Reshaping a minibinder against a Lachnospiraceae zinc finger protein

The target is a CHC2-type zinc finger domain-containing protein from Lachnospiraceae, possibly just one domain of it. The site is a largely helical surface toward its C-terminal end, mixing charged side chains with hydrophobic ones.

Here is the target: MRDIVGRYGFHPNHSGFIPCPFHKEKTASMKIYPDSYYCFGCGEHGDIFSFIMDMENQTFREVFLSLGGTYKEETYRDKIAKYHAVKEQEQRKKKRMIHERKRKDNQVLIDIYREGYQRSQPFSEAWADCYHALQYQLYLHEILNQQEGQRSAE

We start from this 66-residue minibinder, built around two helices: QSEEEEEEERENLRMFRWVKKKIDANLLKRADDDDDDDSLLLKSLRSKRAIFLRRVRRYRRRRRLQ

The predicted pose of the binder on its target:
């Protein structure tokens, strides 16, 4: 199994783990056994054939023939590069969605604290707490929109 | 004097409950989404809620001792 994952650019650490190629993660959660694998992050598991079938999107017959027939190193590298490009694009889309959720949540809190500030008796304890909470959310708003402005400027 | 302070405490308690209710209504809908990348904002929201809940409890305690 180590040789197979090595062909895809994965090198198990001293504990025998690699980053799982089948789900997004920053940590090495897939354990590599001599003839099998198991991801403790997503539960993906199987043997050498299962790994190649999932990485190459091929049937068992296609993988079996490729292992016993002519193997093209350039084809493997092209498929791996395409797979990683798609996964990187999916990561960027997810990051954009998470950022937009943060902006929406920030705006909701601004609206709540502004209304609480306006409805509270001036200089009351509730007024002061809403004021300070509002100022913190306005600071976060500046940060969240500064990141968006920098990306748009490019 | 004492009536004015009690009225101010009652109004503060009302406002703290109102803020907590608004945050809960918006956060609880979102808490059903299991996204760990949002945890820092959710922790901030939960921390702000805890502060207001703590103030509600403090006002109730002061009122019983009076």

All the structures and binding effects here are inferred by computation, not observed. Every substitution is in the binder, and each mutant is made from, and compared with, the best design so far.

Mutant 1 combines Leu41 to Lys and Phe52 to Met, both in the second helix. Leu41 rests against target Lys102 and Asp105, and Phe52 against target Tyr113 and Asp129. The predicted effect is negative. No reliable pose emerges; a positive charge near Lys102 or the missing aromatic ring could be responsible.

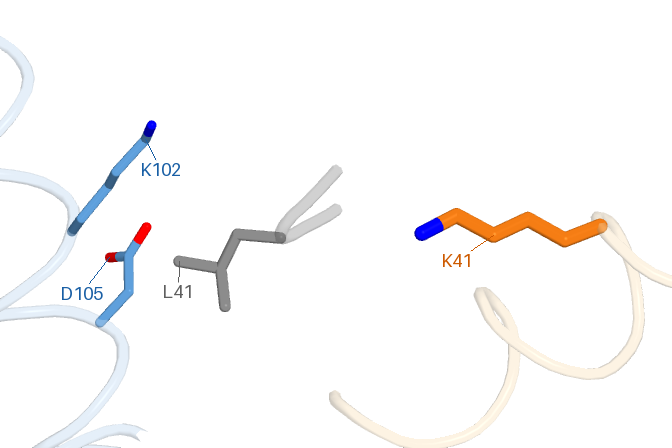
Leu41 to Lys, overlaid on the earlier pose by target Lys102 and Asp105, with the old side chain gray, the new one orange and target residues blue. Each close-up shows one of several predicted models, with close polar atoms joined by dashes; some don't hold up in repeat predictions, and the text doesn't count them.

Mutant 2 changes Lys22 to Glu in the first helix, where the lysine lies against target Ile112. Predicted affinity decreases, and the binder's placement becomes uncertain. An acid may sit poorly so near target Glu115.

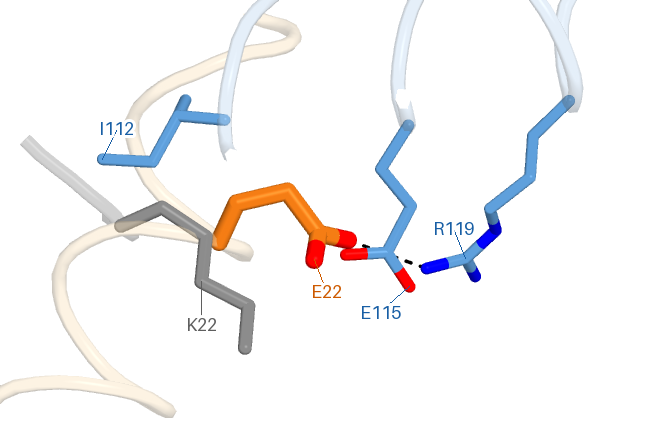
Lys22 to Glu, with target Ile112, Glu115 and Arg119.

Mutant 3 pairs Lys22 to Trp with Tyr59 to Pro, replacing residues that touch target Ile112 and Glu125, respectively. This is predicted to impair binding. There is no dependable pose to inspect, though proline often disrupts a helix.

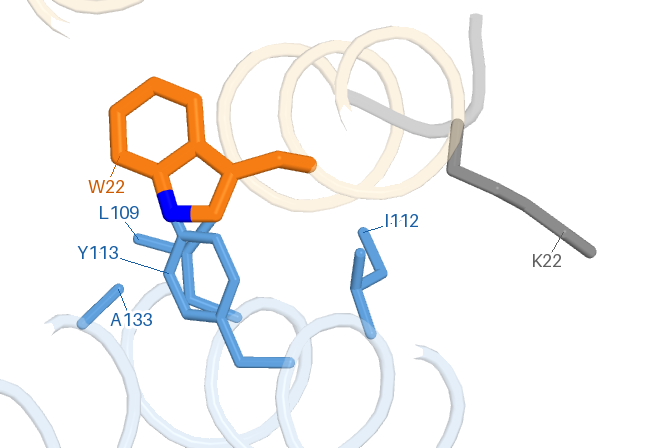
Lys22 to Trp, overlaid on the earlier pose, with target Leu109, Ile112, Tyr113 and Ala133.

Mutant 4 tries Leu41 to Met, beside target Lys102 and Asp105. The predicted effect is negative, with no convincing pose. Methionine is also hydrophobic, so leucine's particular shape may matter.

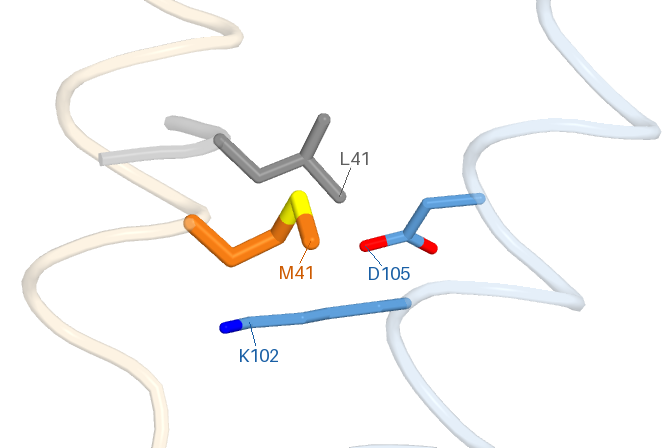
Leu41 to Met, with target Lys102 and Asp105.

Mutant 5 takes Lys22 to Trp alone, at the contact with target Ile112. Predicted affinity decreases, and the complex cannot be modelled with confidence. Since neither Glu nor Trp serves here, lysine's slender chain and positive tip may both be useful.

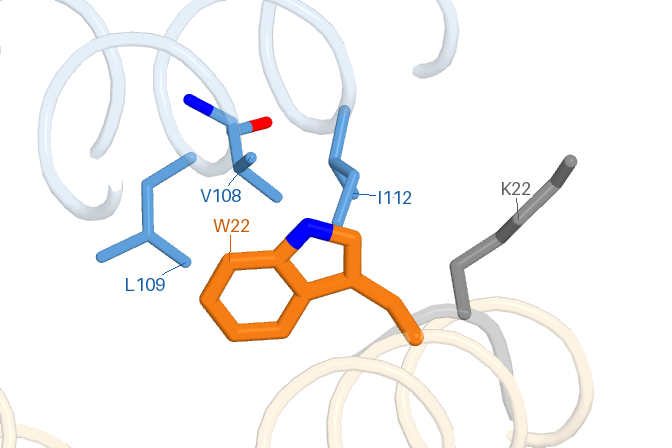
Lys22 to Trp, overlaid on the earlier pose, with target Val108, Leu109 and Ile112.

Mutant 6 brings Lys48 to Gln and Arg58 to Phe, both in the second helix. Lys48 only grazes target Tyr113, and Arg58 has no lasting contact. The pair is predicted to improve binding. Gln48 nestles against target Leu109 and Tyr113 and hydrogen bonds to the tyrosine, while Phe58 stays clear of the target. A neutral amide plausibly suits this partly hydrophobic patch better than a charge, but neither substitution is tested alone. Both are carried forward.

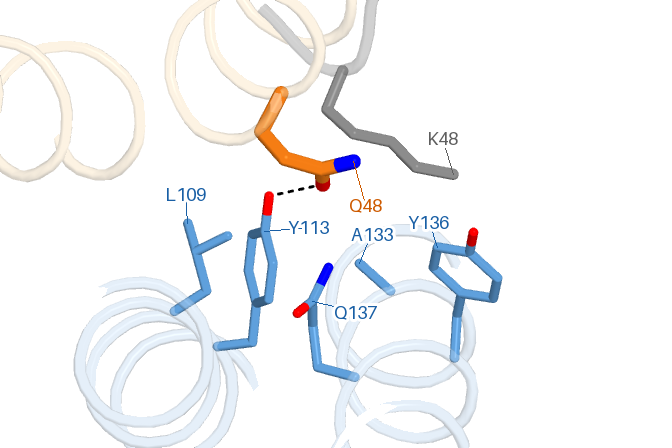
Lys48 to Gln, with target Leu109, Tyr113, Ala133, Tyr136 and Gln137.

Mutant 7 makes Met15 to Ile and Val19 to Ile in the first helix. Met15 lies against target Arg119 and Ala126, and Val19 against target Tyr113. The predicted effect is negative. Ile15 keeps those partners and adds target Ser120, but Ile19 trades Tyr113 for Ile112, and binder Gln48 also stops packing on Tyr113. Looser packing around that tyrosine may be the cost.

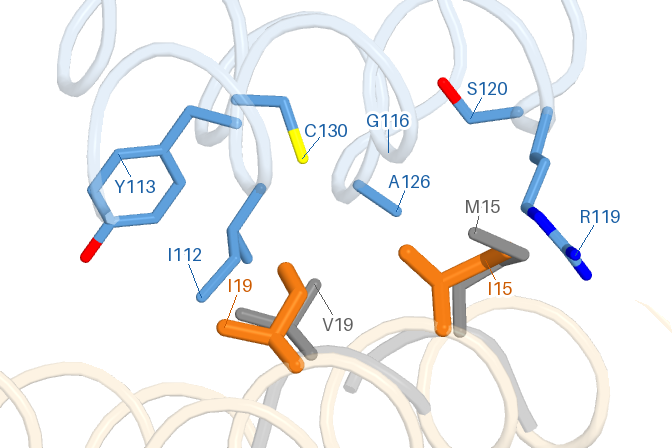
Met15 to Ile and Val19 to Ile, with target residues including Ile112, Tyr113, Arg119, Ser120 and Ala126.

Mutant 8 changes Arg30 to Asn in the first helix. The arginine forms a salt bridge with target Asp105 and sits near the like charge of target Arg101. Predicted affinity increases. Asn30 makes no persistent contact, but binder Ile23, Leu40 and Leu41 pick up target Tyr113, Leu140 and Asn106, respectively, as some other contacts fade. Relief from repulsion may outweigh the lost salt bridge. We keep Asn30.

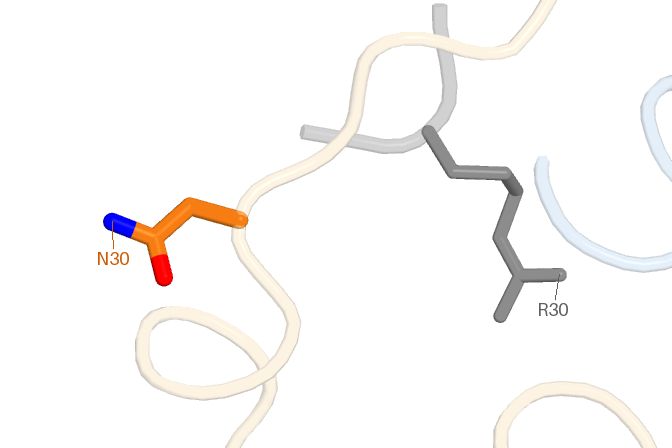
Arg30 to Asn, with the old binder overlaid on the new pose and no target residue near enough to draw.

Mutant 9 combines Asn12 to Phe and Trp18 to Phe in the first helix. Asn12 hydrogen bonds to the backbone of target Ala126, and Trp18 leans on target Glu115. The predicted effect is strongly negative. Phe18 spreads across target Ile112, Glu115, Gly116 and Arg119, while Phe12 merely rests on Ala126. Losing the backbone hydrogen bond is a plausible cause.

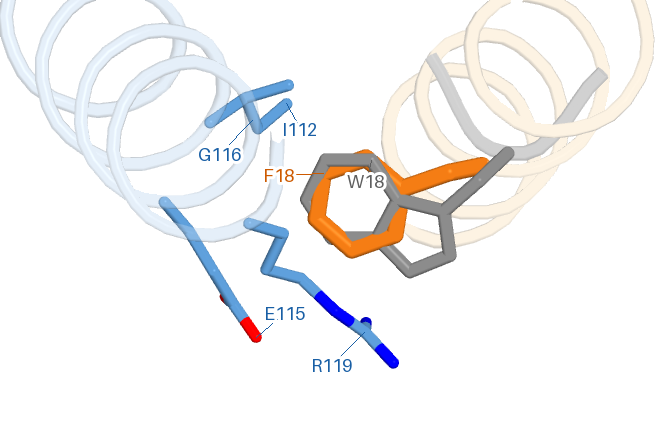
Trp18 to Phe, with target Ile112, Glu115, Gly116 and Arg119.

Mutant 10 pairs Leu27 to Glu with Arg55 to Ala. Leu27, in the first helix, has no regular target partner; Arg55, in the second, forms salt bridges with target Glu125 and Asp129. Predicted affinity decreases sharply, and no trustworthy pose remains. Alanine cannot answer that acidic patch, although Glu27 may share the blame.

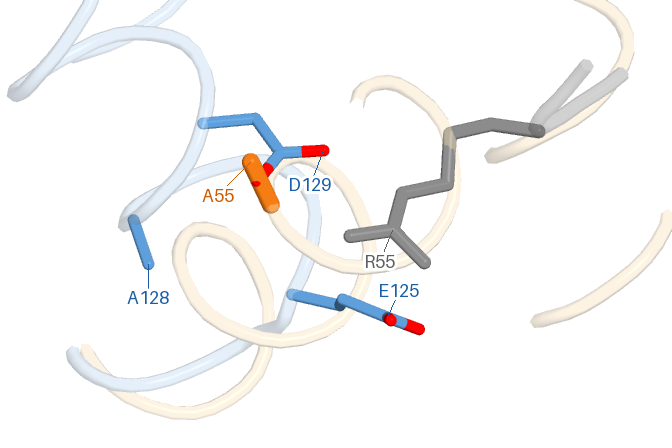
Arg55 to Ala, overlaid on the earlier pose, with target Glu125, Ala128 and Asp129.

Mutant 11 has Trp18 to Phe, at the contact with target Glu115, and Phe58 to Arg, restoring the original residue at a position without stable target contacts. This is predicted to impair binding severely. The pose is unresolved, so contacts cannot tell us why.

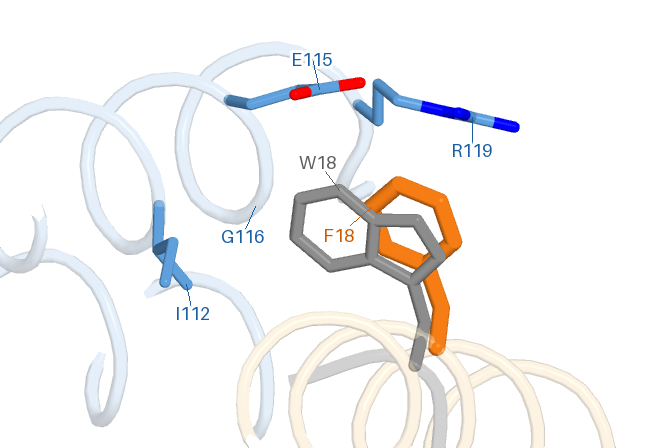
Trp18 to Phe, with target Ile112, Glu115, Gly116 and Arg119.

Mutant 12 joins Trp18 to Phe with Val19 to Leu, neighbors that touch target Glu115 and Tyr113, respectively. The predicted effect is strongly negative. Without a reliable pose, we cannot divide the loss between them.

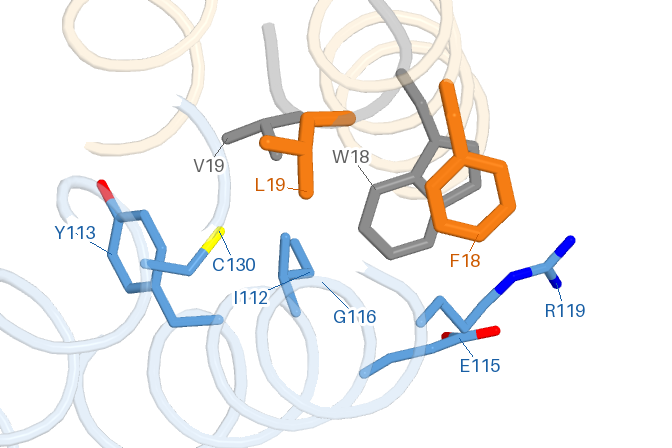
Trp18 to Phe and Val19 to Leu, with target residues including Ile112, Tyr113, Glu115 and Arg119.

Mutant 13 tries Leu41 to Val, where the leucine now meets target Lys102, Asn106 and Leu140. Predicted affinity decreases. Val41 just brushes target Arg101 and Asp105, and binder Leu40 loses target Leu140. Valine seems too short, which again points to leucine's shape.

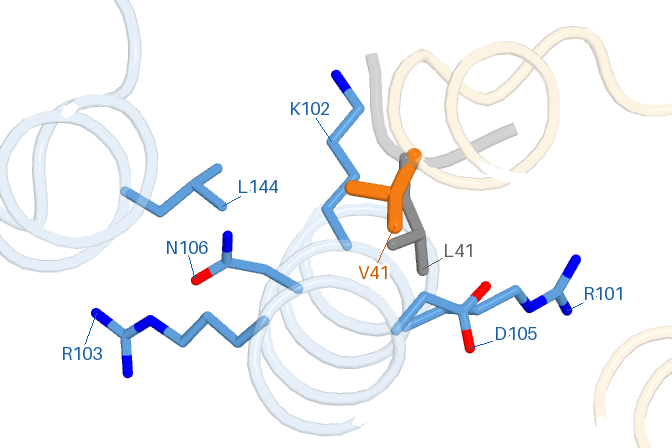
Leu41 to Val, with the old binder overlaid on the new pose, by target residues including Arg101, Lys102, Asp105 and Asn106.

Mutant 14 changes Lys43 to Gln, at a second-helix position with no consistent target contact. The substitution is predicted to impair binding greatly. Gln43 has no such contact either, so the interface offers no explanation.

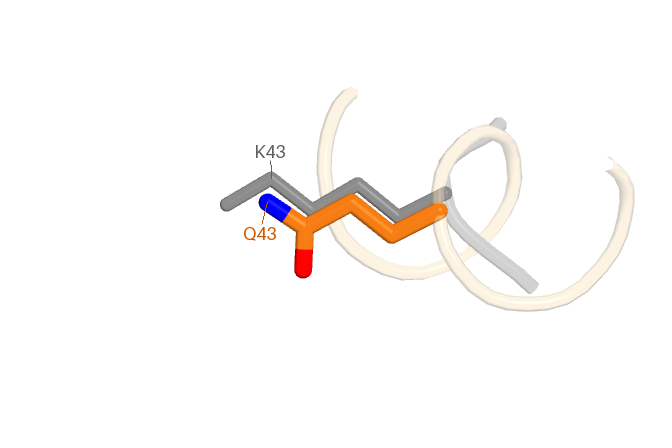
Lys43 to Gln, with no target residue near enough to draw.

Mutant 15 combines Leu41 to Ile and Gln48 to Phe. Leu41 sits against target Lys102, Asn106 and Leu140; Gln48 now touches target Ala133 and hydrogen bonds to target Tyr113 and Gln137. Predicted affinity decreases steeply. Ile41 only skims Lys102, and Phe48 lies against Tyr113 and Ala133 without the hydrogen bonds. Either loss could matter.

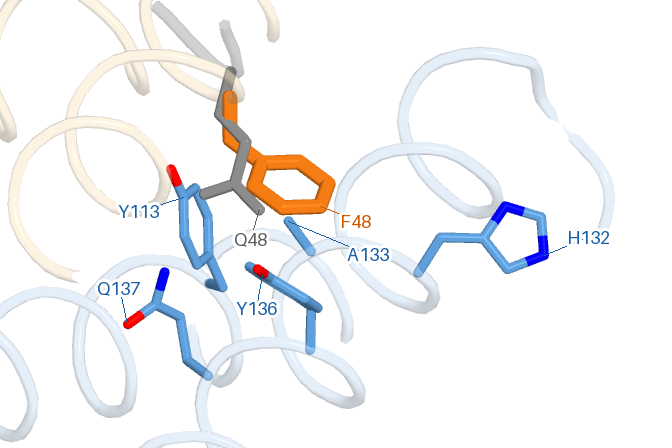
Gln48 to Phe, with target Tyr113, His132, Ala133, Tyr136 and Gln137.

Mutant 16 pairs Trp18 to Phe with Ala31 to Gly. Trp18 rests on target Glu115, while Ala31, in the loop between the helices, has no steady partner. The predicted effect is positive. The pose shifts: Phe18 covers target Ile112, Glu115, Gly116 and Arg119, binder Glu8 gains a hydrogen bond to the backbone of target Glu125, despite their like charges, and binder Phe16 leaves target Glu125 and Ala126. Glycine may loosen the loop enough to allow this fit. Phe18 made the same contacts in mutant 9, so they alone do not ensure a gain. Both substitutions are retained.

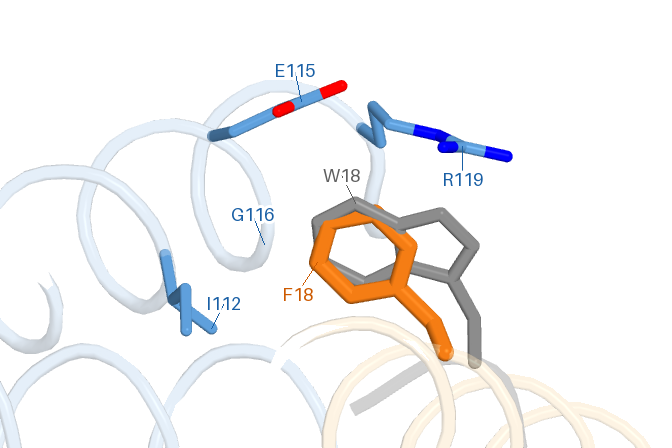
Trp18 to Phe, with target Ile112, Glu115, Gly116 and Arg119.

Mutant 17 tests Val19 to Leu by itself, at the contact with target Tyr113. Predicted affinity decreases greatly, leaving no credible pose. Together with the earlier Ile and Leu mutants, this suggests little room for anything larger than valine.

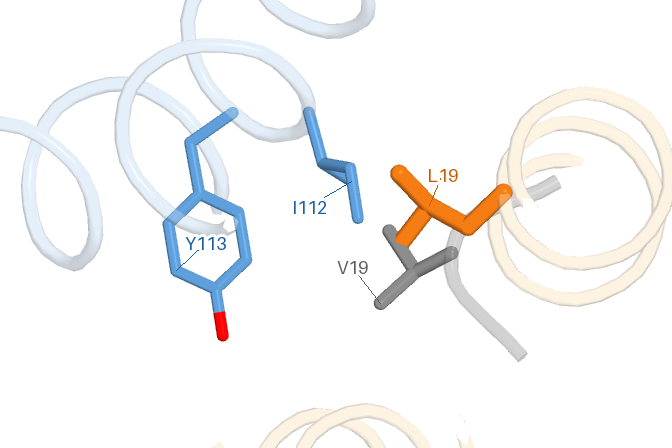
Val19 to Leu, with target Ile112 and Tyr113.

Mutant 18 isolates Asn12 to Phe. The asparagine now hydrogen bonds to target Glu125 and the backbone of target Ala126. The predicted effect is strongly negative. Phe12 makes only glancing contact with target Ala126 and Asp129, and binder Tyr59 loses its hold on Glu125. A ring apparently cannot replace the amide in this polar network.

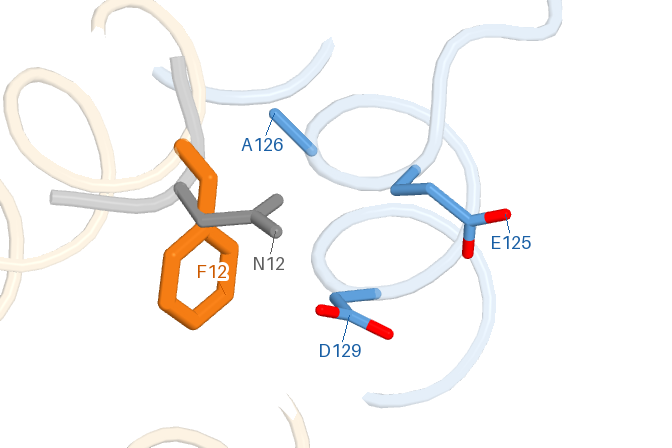
Asn12 to Phe, with target Glu125, Ala126 and Asp129.

Mutant 19 combines Asn12 to Phe, at those same hydrogen bonds, with Ile51 to Lys, where the second-helix isoleucine lightly touches target Asp129. This is predicted to impair binding severely. Phe12 lies against target Glu125, Ala126 and Asp129, but its hydrogen bonds and that of binder Tyr59 are gone. Lys51 hardly engages Asp129, and so seems to offer no compensation.

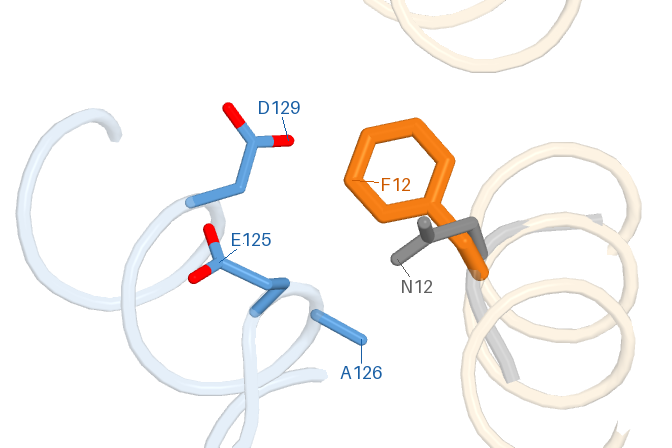
Asn12 to Phe, with target Glu125, Ala126 and Asp129.

The best design overall is mutant 16, carrying Trp18 to Phe, Arg30 to Asn, Ala31 to Gly, Lys48 to Gln and Arg58 to Phe. Its interface is modelled with confidence, and it is predicted to bind far better than the starting design.

Its sequence is: QSEEEEEEERENLRMFRFVKKKIDANLLKNGDDDDDDDSLLLKSLRSQRAIFLRRVRFYRRRRRLQ

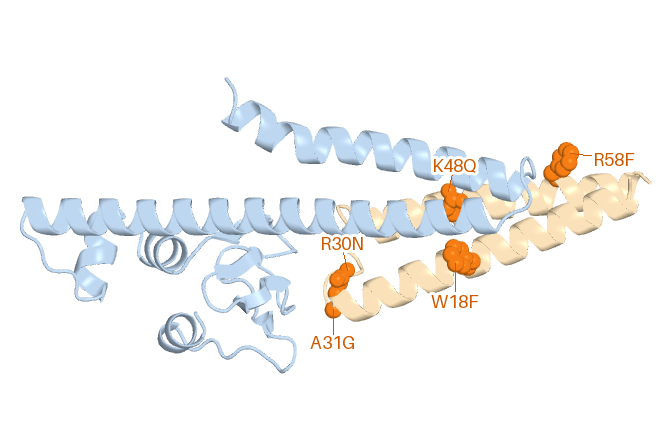
The final complex, with the target pale blue, the binder pale orange and side chains that differ from the start shown as orange spheres.

So what does this target want? Around its Glu125, Ala126 and Asp129, the predictions favor polar partners: binder Asn12 and Tyr59 for hydrogen bonds, and Arg55 for salt bridges. Along its Leu109, Ile112 and Tyr113, they favor closely fitted side chains: a small Val19, a neutral Gln48, and Lys22, which lies on Ile112 and finally pairs with target Glu115. Binder Phe18 covers the neighboring surface, though it is favored only in company with Gly31. Near target Arg101 and Asp105, the preference is for leucine at binder position 41 and an uncharged Asn30, which in the final pose hydrogen bonds to target Lys104.

The predictions argue against Phe at binder position 12, extra bulk at 19, Glu or Trp at 22, Arg at 30, and even conservative replacements for Leu41. They also favor keeping Lys43, a reminder that a residue need not touch the target to matter.